Student: The target is an Smr domain-containing protein from Shewanella.

Target sequence: MSEDDSALFLASMQGVKPLKANNAVAPSQGGTSPEGQRRHQEALRRLALEKLSLELDDITPLAPQAVVSVKSQGVQGQVFKLFRQGKYEIQADLDLTGLSLARARELLYDFVTNSQSSGLRNLIVIHGTGVNSQPIPAKLKSYVSAWLAEIEGVQAFHSAPPAWGGAGAMMVMLAKSAQDKLDTAEQHHKGTHRWA

Starting nanobody, numbered sequentially: QVQLQESGGGLVQPGGSLRLSCSASGSLSSFRVVGWYRQALGKQRELVANISSRGLTAYIDSVKGRFTISRDNAKNMVYLQMNSLKPEDTAVYFCNAGRWGLFSPPRSDDYWGQGTQVTVSS

Predicted starting complex, target first:
Amino acid sequence: MSEDDSALFLASMQGVKPLKANNAVAPSQGGTSPEGQRRHQEALRRLALEKLSLELDDITPLAPQAVVSVKSQGVQGQVFKLFRQGKYEIQADLDLTGLSLARARELLYDFVTNSQSSGLRNLIVIHGTGVNSQPIPAKLKSYVSAWLAEIEGVQAFHSAPPAWGGAGAMMVMLAKSAQDKLDTAEQHHKGTHRWA
Amino acid sequence: QVQLQESGGGLVQPGGSLRLSCSASGSLSSFRVVGWYRQALGKQRELVANISSRGLTAYIDSVKGRFTISRDNAKNMVYLQMNSLKPEDTAVYFCNAGRWGLFSPPRSDDYWGQGTQVTVSS
Repeated sequence: MSEDDSALFLASMQGVKPLKANNAVAPSQGGTSPEGQRRHQEALRRLALEKLSLELDDITPLAPQAVVSVKSQGVQGQVFKLFRQGKYEIQADLDLTGLSLARARELLYDFVTNSQSSGLRNLIVIHGTGVNSQPIPAKLKSYVSAWLAEIEGVQAFHSAPPAWGGAGAMMVMLAKSAQDKLDTAEQHHKGTHRWA
Repeated sequence: QVQLQESGGGLVQPGGSLRLSCSASGSLSSFRVVGWYRQALGKQRELVANISSRGLTAYIDSVKGRFTISRDNAKNMVYLQMNSLKPEDTAVYFCNAGRWGLFSPPRSDDYWGQGTQVTVSS
């Protein structure tokens, strides 16, 4: 028996008062309170972040000048062509250079998810080429590429054209949010108007 | 235990097309990434194309625009449509599943099919 068990035992002895009749806790905090909602959302965020590995062995190293090109099978070729050529307006940007991997991961996830919730479709993420980064060249680029593939809502990403940072930046295309899709369907169902 | 079975290989002339299929004995929807690798005689196995459970696809440069990977989870199938084939595409093509992510290397506990030969010659 450890000394920590002794401390736990002593706490339980003092807790023999009707502690668990703790009524006082109260009305259920069944996740509808603001505090419960924040805890639930943070738990979901932590689960999503676990899909974004920090382990070097989970990452395929990229060359600093590599052109990354990824699309969902649902994105039509002509749409992807316009996207990779930079023809869509960039609506927000994030610079991850100089950050630790752990911090960059959190910022990237929050940037992408908040942008999607705000209805944005086209973003840019600056990661640098990392020619001299350690322990591998292009470290942040390699991690950002792997992370974007695991974030829900990302439909495509491609290394930027020179005007937007070239091999050191990533253009990202997002899907419409689930709420945007539901709102559109409900409007269509309820209306018989010709509308745009 | 998942078993992968490739089909659709064969002999074809340059410029021709083939469609490879990979069927799984278990549910493919449980795998984060499924893909195609190839191994030419005397060379190391290399990635050709992969597709994530969310439908993201990536290709090596030498096949972009010519090859298309697709995934049909309802049929438990992964396909590789190969158009404009060149002699350099000659290889045994393998289906792979079990990788952690789209940009992850294969692992020793991945599942592999036995391969299907694709030969492109005049």

Tutor: All structures and effects on binding here are a model's predictions, presumably reasonable but not measured.

Student: What does T57S do in the binder's CDR2?

Tutor: Predicted affinity rises, making this variant the incumbent. Serine keeps the backbone-to-backbone hydrogen bond with target K71, but drops threonine's second bond there and its packing on Q73. In CDR3, F103 gains contact with target L62 and S104 bonds to target T60, while W100 leaves target K51. The smaller side chain may let the binder settle differently.

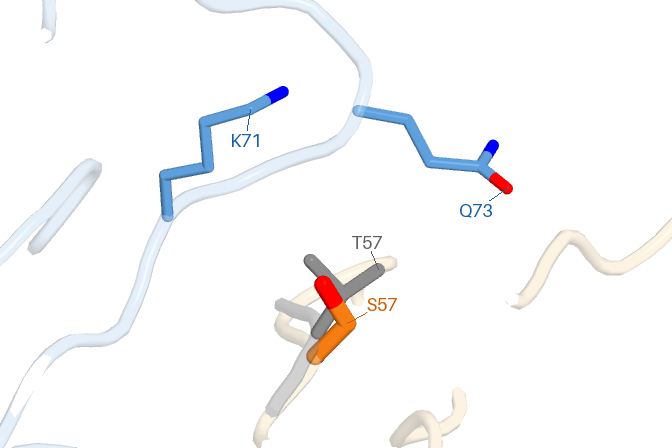
T57S beside target K71 and Q73, with the old side chain gray, the new one orange and target residues blue. Throughout, dashed lines are the polar contacts of just the one model drawn; the discussion ignores those that don't recur across predictions.

Student: What about R32K in CDR1?

Tutor: This swap is predicted to strengthen binding, and it stays. Both residues are positively charged and form a salt bridge with E150 on a target helix, so the contacts don't explain the gain.

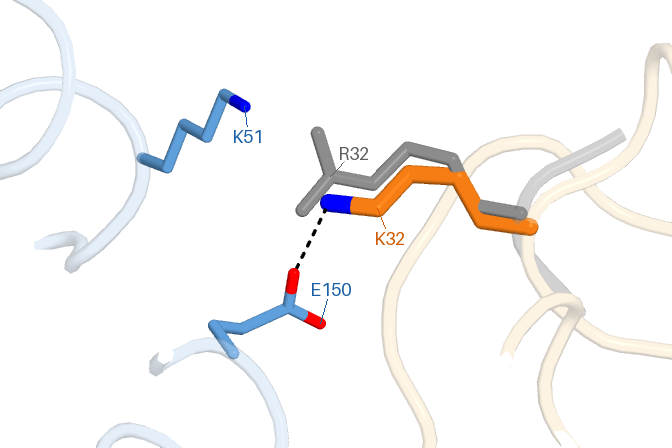
R32K with target K51 and E150.

Student: And S104R in CDR3?

Tutor: Computed binding goes down sharply. Serine hydrogen-bonds to the backbone of target D58. Arginine trades that for packing and a salt bridge with D58, keeping the bond to T60. The charges match, but a small polar group probably suits this spot better.

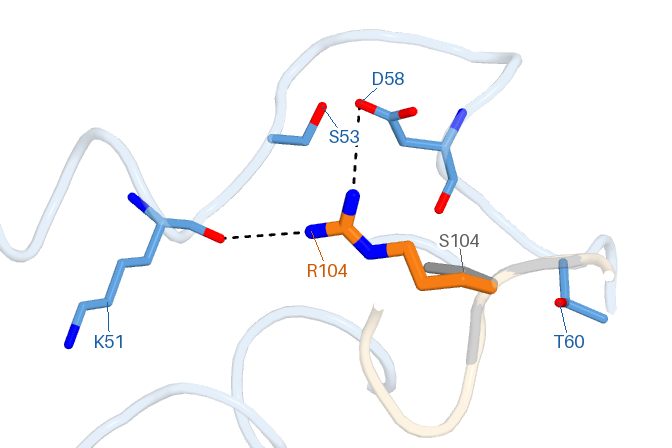
S104R with target K51, S53, D58 and T60.

Student: How does A58Q/R99N fare, with one swap in CDR2 and one in CDR3?

Tutor: It is superior by the score, so both swaps join the incumbent. Binder residue 58 only grazes target S69 and V70 before and after, and residue 99 has no lasting target contact in either form. Binder W100 loses its packing on target D58. None of this accounts for the gain, and neither swap can be credited alone.

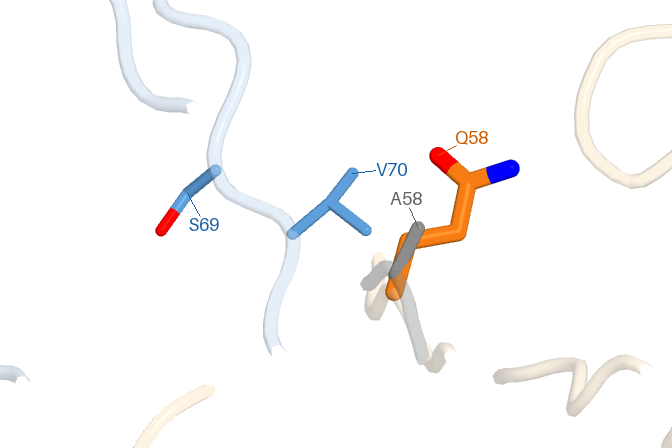
A58Q with target S69 and V70.

Student: What happens with G101R/F103H, both in CDR3?

Tutor: Predicted affinity is far lower, and the model cannot place the binder reliably. In the incumbent, G101 just brushes target E150, while F103 packs against target V68, V70, S145, A146, A149 and F157. Histidine may be too polar for that largely hydrophobic pocket, but this variant cannot separate the two swaps.

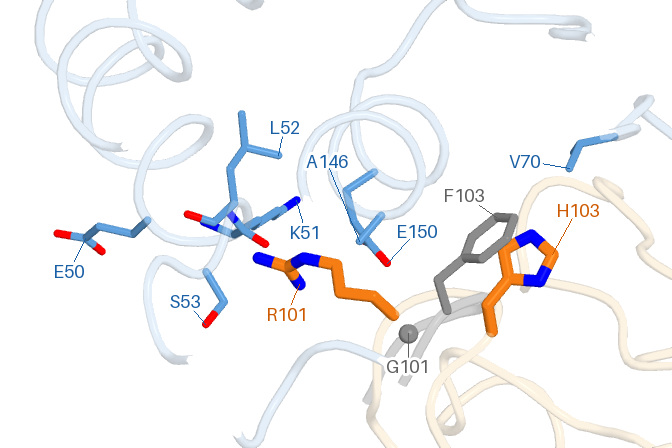
G101R/F103H laid onto the incumbent's pose, with target E50, K51, L52, S53, V70, A146 and E150.

Student: What does L56E do in CDR2?

Tutor: It is predicted to weaken binding greatly. Leucine lies against target V70, S72, A149 and Q155. Glutamate makes no stable contact, and the binder adopts a different pose. Burying a charge against valine and alanine is probably too costly.

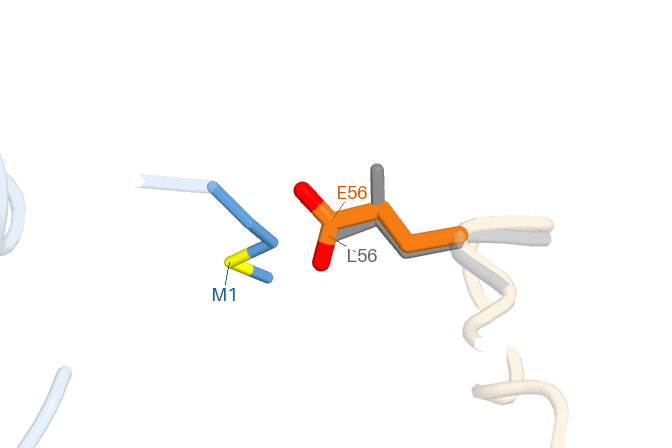
L56E, with the incumbent laid onto the new pose and target M1 drawn.

Student: And the shorter acid, L56D?

Tutor: Predicted affinity again falls steeply. The pose changes, and aspartate replaces none of leucine's packing. At either length, an acid seems a poor substitute for a hydrophobic side chain here.

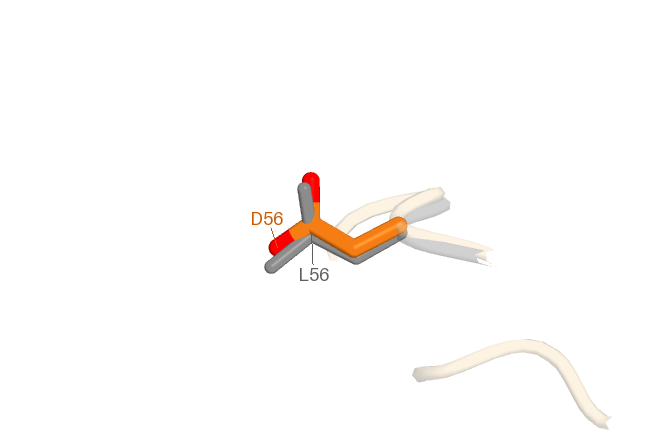
L56D, with the incumbent laid onto the new pose and no target residue near enough to draw.

Student: How about S104N in CDR3?

Tutor: That variant is far inferior by the score. Asparagine keeps the hydrogen bond to target D58's backbone, but the bond to T60 disappears, and a new salt bridge from binder R54 to target E152 doesn't compensate. Arginine and asparagine each lose one of serine's two bonds, suggesting that its small size allows both at once.

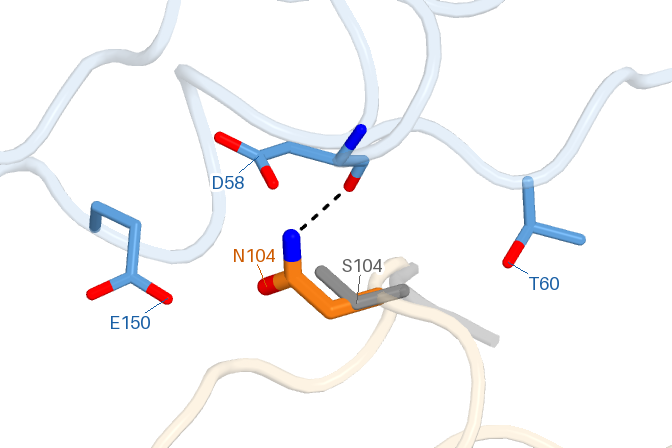
S104N with target D58, T60 and E150.

Student: What does G101R do by itself?

Tutor: Computed binding goes down a long way. Where glycine hardly met the target, arginine bonds to K51's backbone, forms a salt bridge with D58 and packs on E150. Binder I51 also reaches target Q73, but F103 loses target V68. Perhaps the loop needs glycine's flexibility to seat F103. Since this swap is damaging alone, the earlier double swap can't be pinned on histidine.

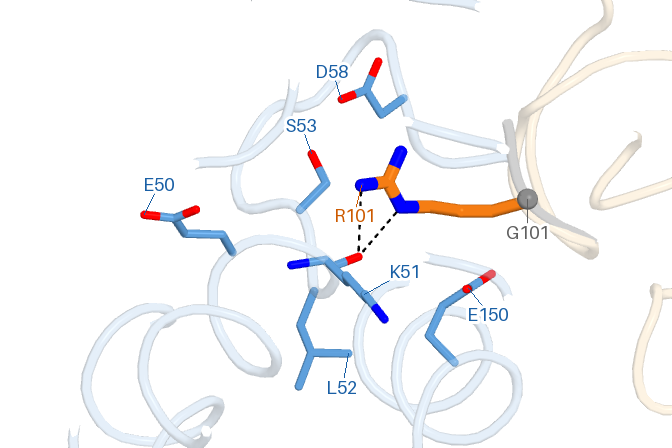
G101R, with the incumbent laid onto the new pose and target E50, K51, L52, S53, D58 and E150 drawn.

Student: And Q58G in CDR2?

Tutor: Predicted affinity is much lower, with no dependable pose. Glutamine only skims target S69 and V70, so lost contacts explain little. Both alanine and glutamine support a pose, and glycine may leave this stretch of backbone too loose.

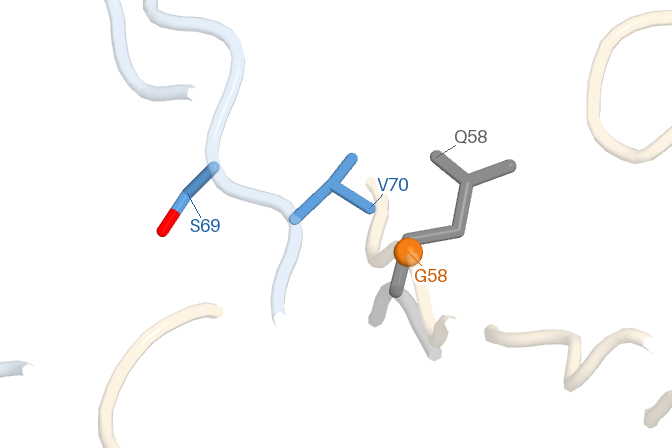
Q58G with target S69 and V70.

Student: What comes of K32L in CDR1?

Tutor: The swap is predicted to weaken binding substantially. Lysine's salt bridge with target E150 is gone, and leucine finds no lasting partner. Arginine and lysine both make that bridge, so positive charge appears to be what this position supplies.

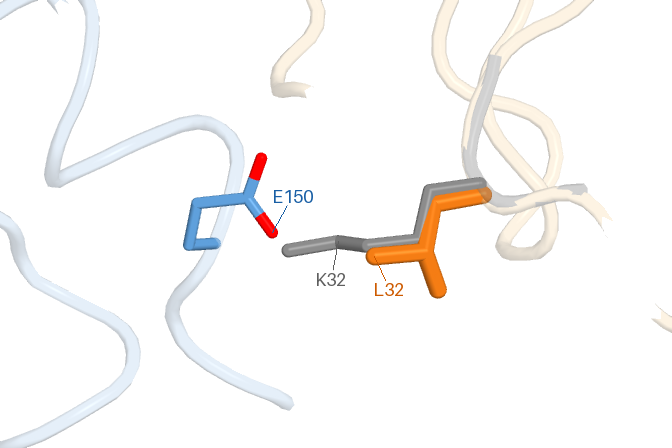
K32L with target E150.

Student: What about F103G in CDR3?

Tutor: Predicted affinity falls heavily, and no convincing pose emerges. Phenylalanine fills the pocket between the target's strands and helix while its backbone bonds to target T60. Glycine could in principle make those bonds, but has no side chain to fill the space.

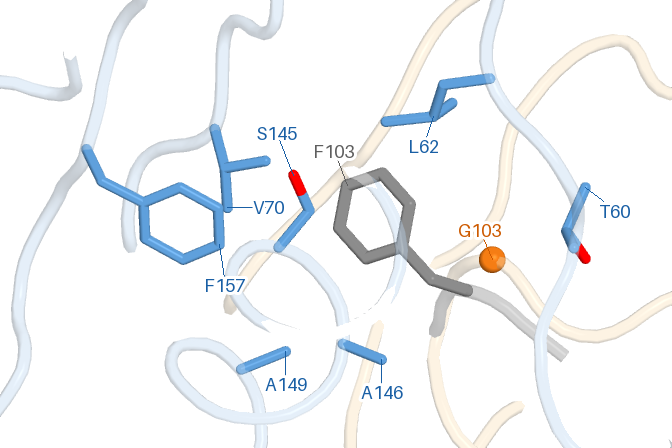
F103G laid onto the incumbent's pose, with target T60, L62, V70, S145, A146, A149 and F157.

Student: How does L56A do in CDR2?

Tutor: It is much inferior by the score, and the binder's placement becomes uncertain. Alanine is uncharged, but probably too short to span target V70, S72, A149 and Q155 as leucine does. Together with the acids, this suggests the site needs hydrophobic bulk.

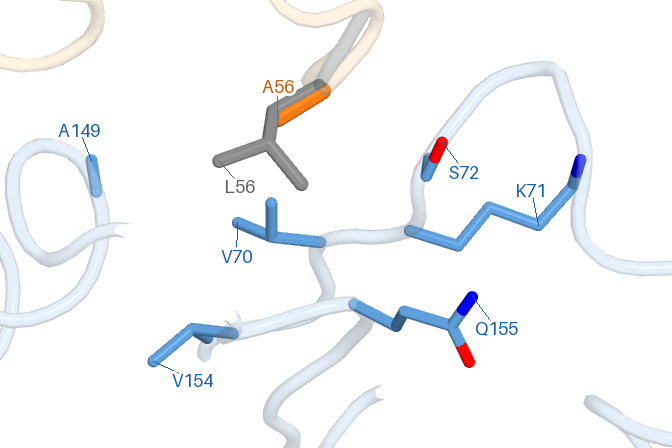
L56A laid onto the incumbent's pose, with target V70, K71, S72, A149, V154 and Q155.

Student: And its neighbor, with S57R?

Tutor: Computed binding goes down markedly, and the model settles on no trustworthy pose. Serine pairs its backbone with target K71. Arginine could crowd that pairing or be repelled by the lysine. Among the three residues seen here, the predictions favor the smallest.

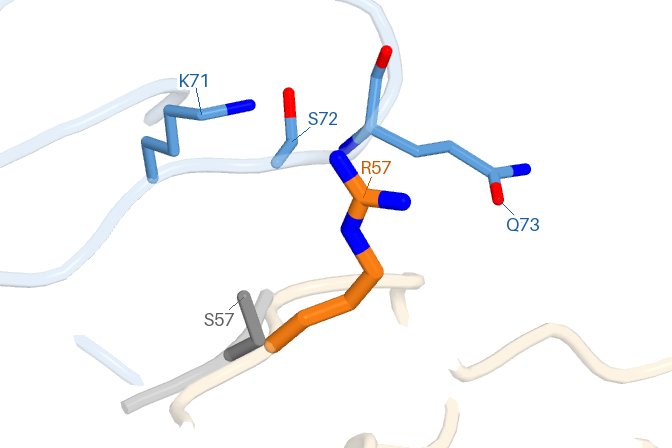
S57R with target K71, S72 and Q73.

Student: What does F103L do in CDR3?

Tutor: Predicted affinity is far lower. Leucine retains both bonds to target T60 and packs on S145, A146 and F157, but misses V68, V70 and A149. Framework residue R71 of the binder also loses its bond to target Q73. Being hydrophobic seems insufficient without the ring's reach.

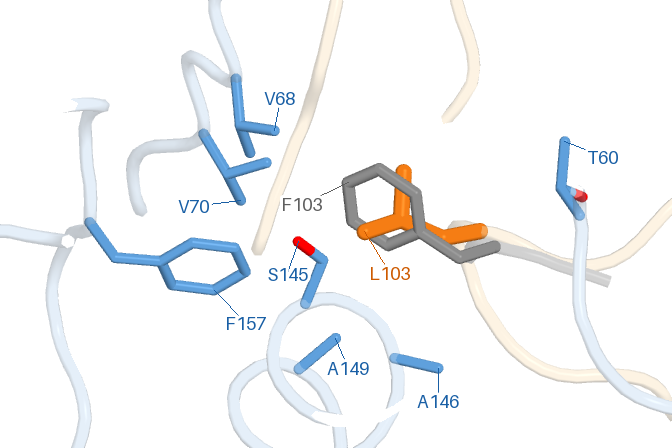
F103L with target T60, V68, V70, S145, A146, A149 and F157.

Student: And F103Y?

Tutor: It is predicted to weaken binding severely, leaving no reliable pose. Tyrosine adds only a hydroxyl, but the pocket that holds phenylalanine may offer that group neither room nor a hydrogen-bond partner.

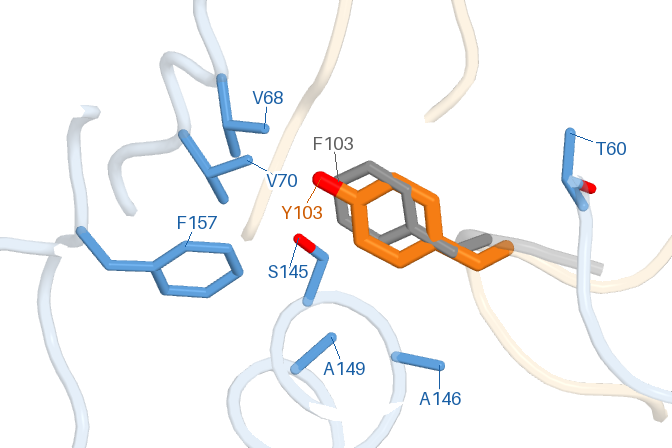
F103Y with target T60, V68, V70, S145, A146, A149 and F157.

Student: Which design comes out best overall?

Tutor: The incumbent carrying R32K/T57S/A58Q/R99N. Its predicted affinity is far higher than the starting design's, and its interface is modelled with confidence.

Final sequence: QVQLQESGGGLVQPGGSLRLSCSASGSLSSFKVVGWYRQALGKQRELVANISSRGLSQYIDSVKGRFTISRDNAKNMVYLQMNSLKPEDTAVYFCNAGNWGLFSPPRSDDYWGQGTQVTVSS

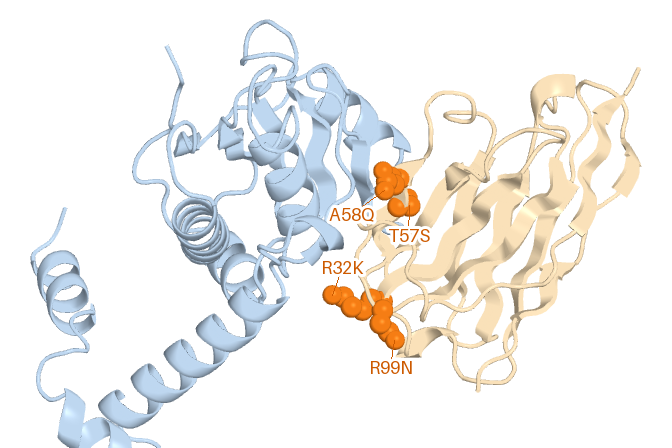
The final complex, with the target pale blue, the binder pale orange and side chains that differ from the start as orange spheres.

Student: So what does this target want from a binder?

Tutor: The predictions favor two hydrophobic anchors: F103 in the pocket lined by target V68, V70, S145, A146, A149 and F157, and L56 against target V70, S72, A149 and Q155. Binder L102 adds packing on V70 and A149.

Around these, they favor hydrogen bonds to the target's backbone. Binder G55 and S57 pair with target Q73 and K71, F103 with T60, and S104 bonds to D58 and T60. Binder R54 reaches the backbone of target A149, I151 and V154, though it was never varied. Positive charges meet the target's acids: binder residue 32, preferably lysine, pairs with E150, and the likewise unvaried R107 with D58.

They also favor small residues at binder positions 57, 101 and 104, and Q58 together with N99, for reasons the contacts leave open. They disfavor shrinking either anchor or making it more polar, putting glycine at 58, removing the charge at 32, and adding arginine at 57, 101 or 104, even where it gains a salt bridge.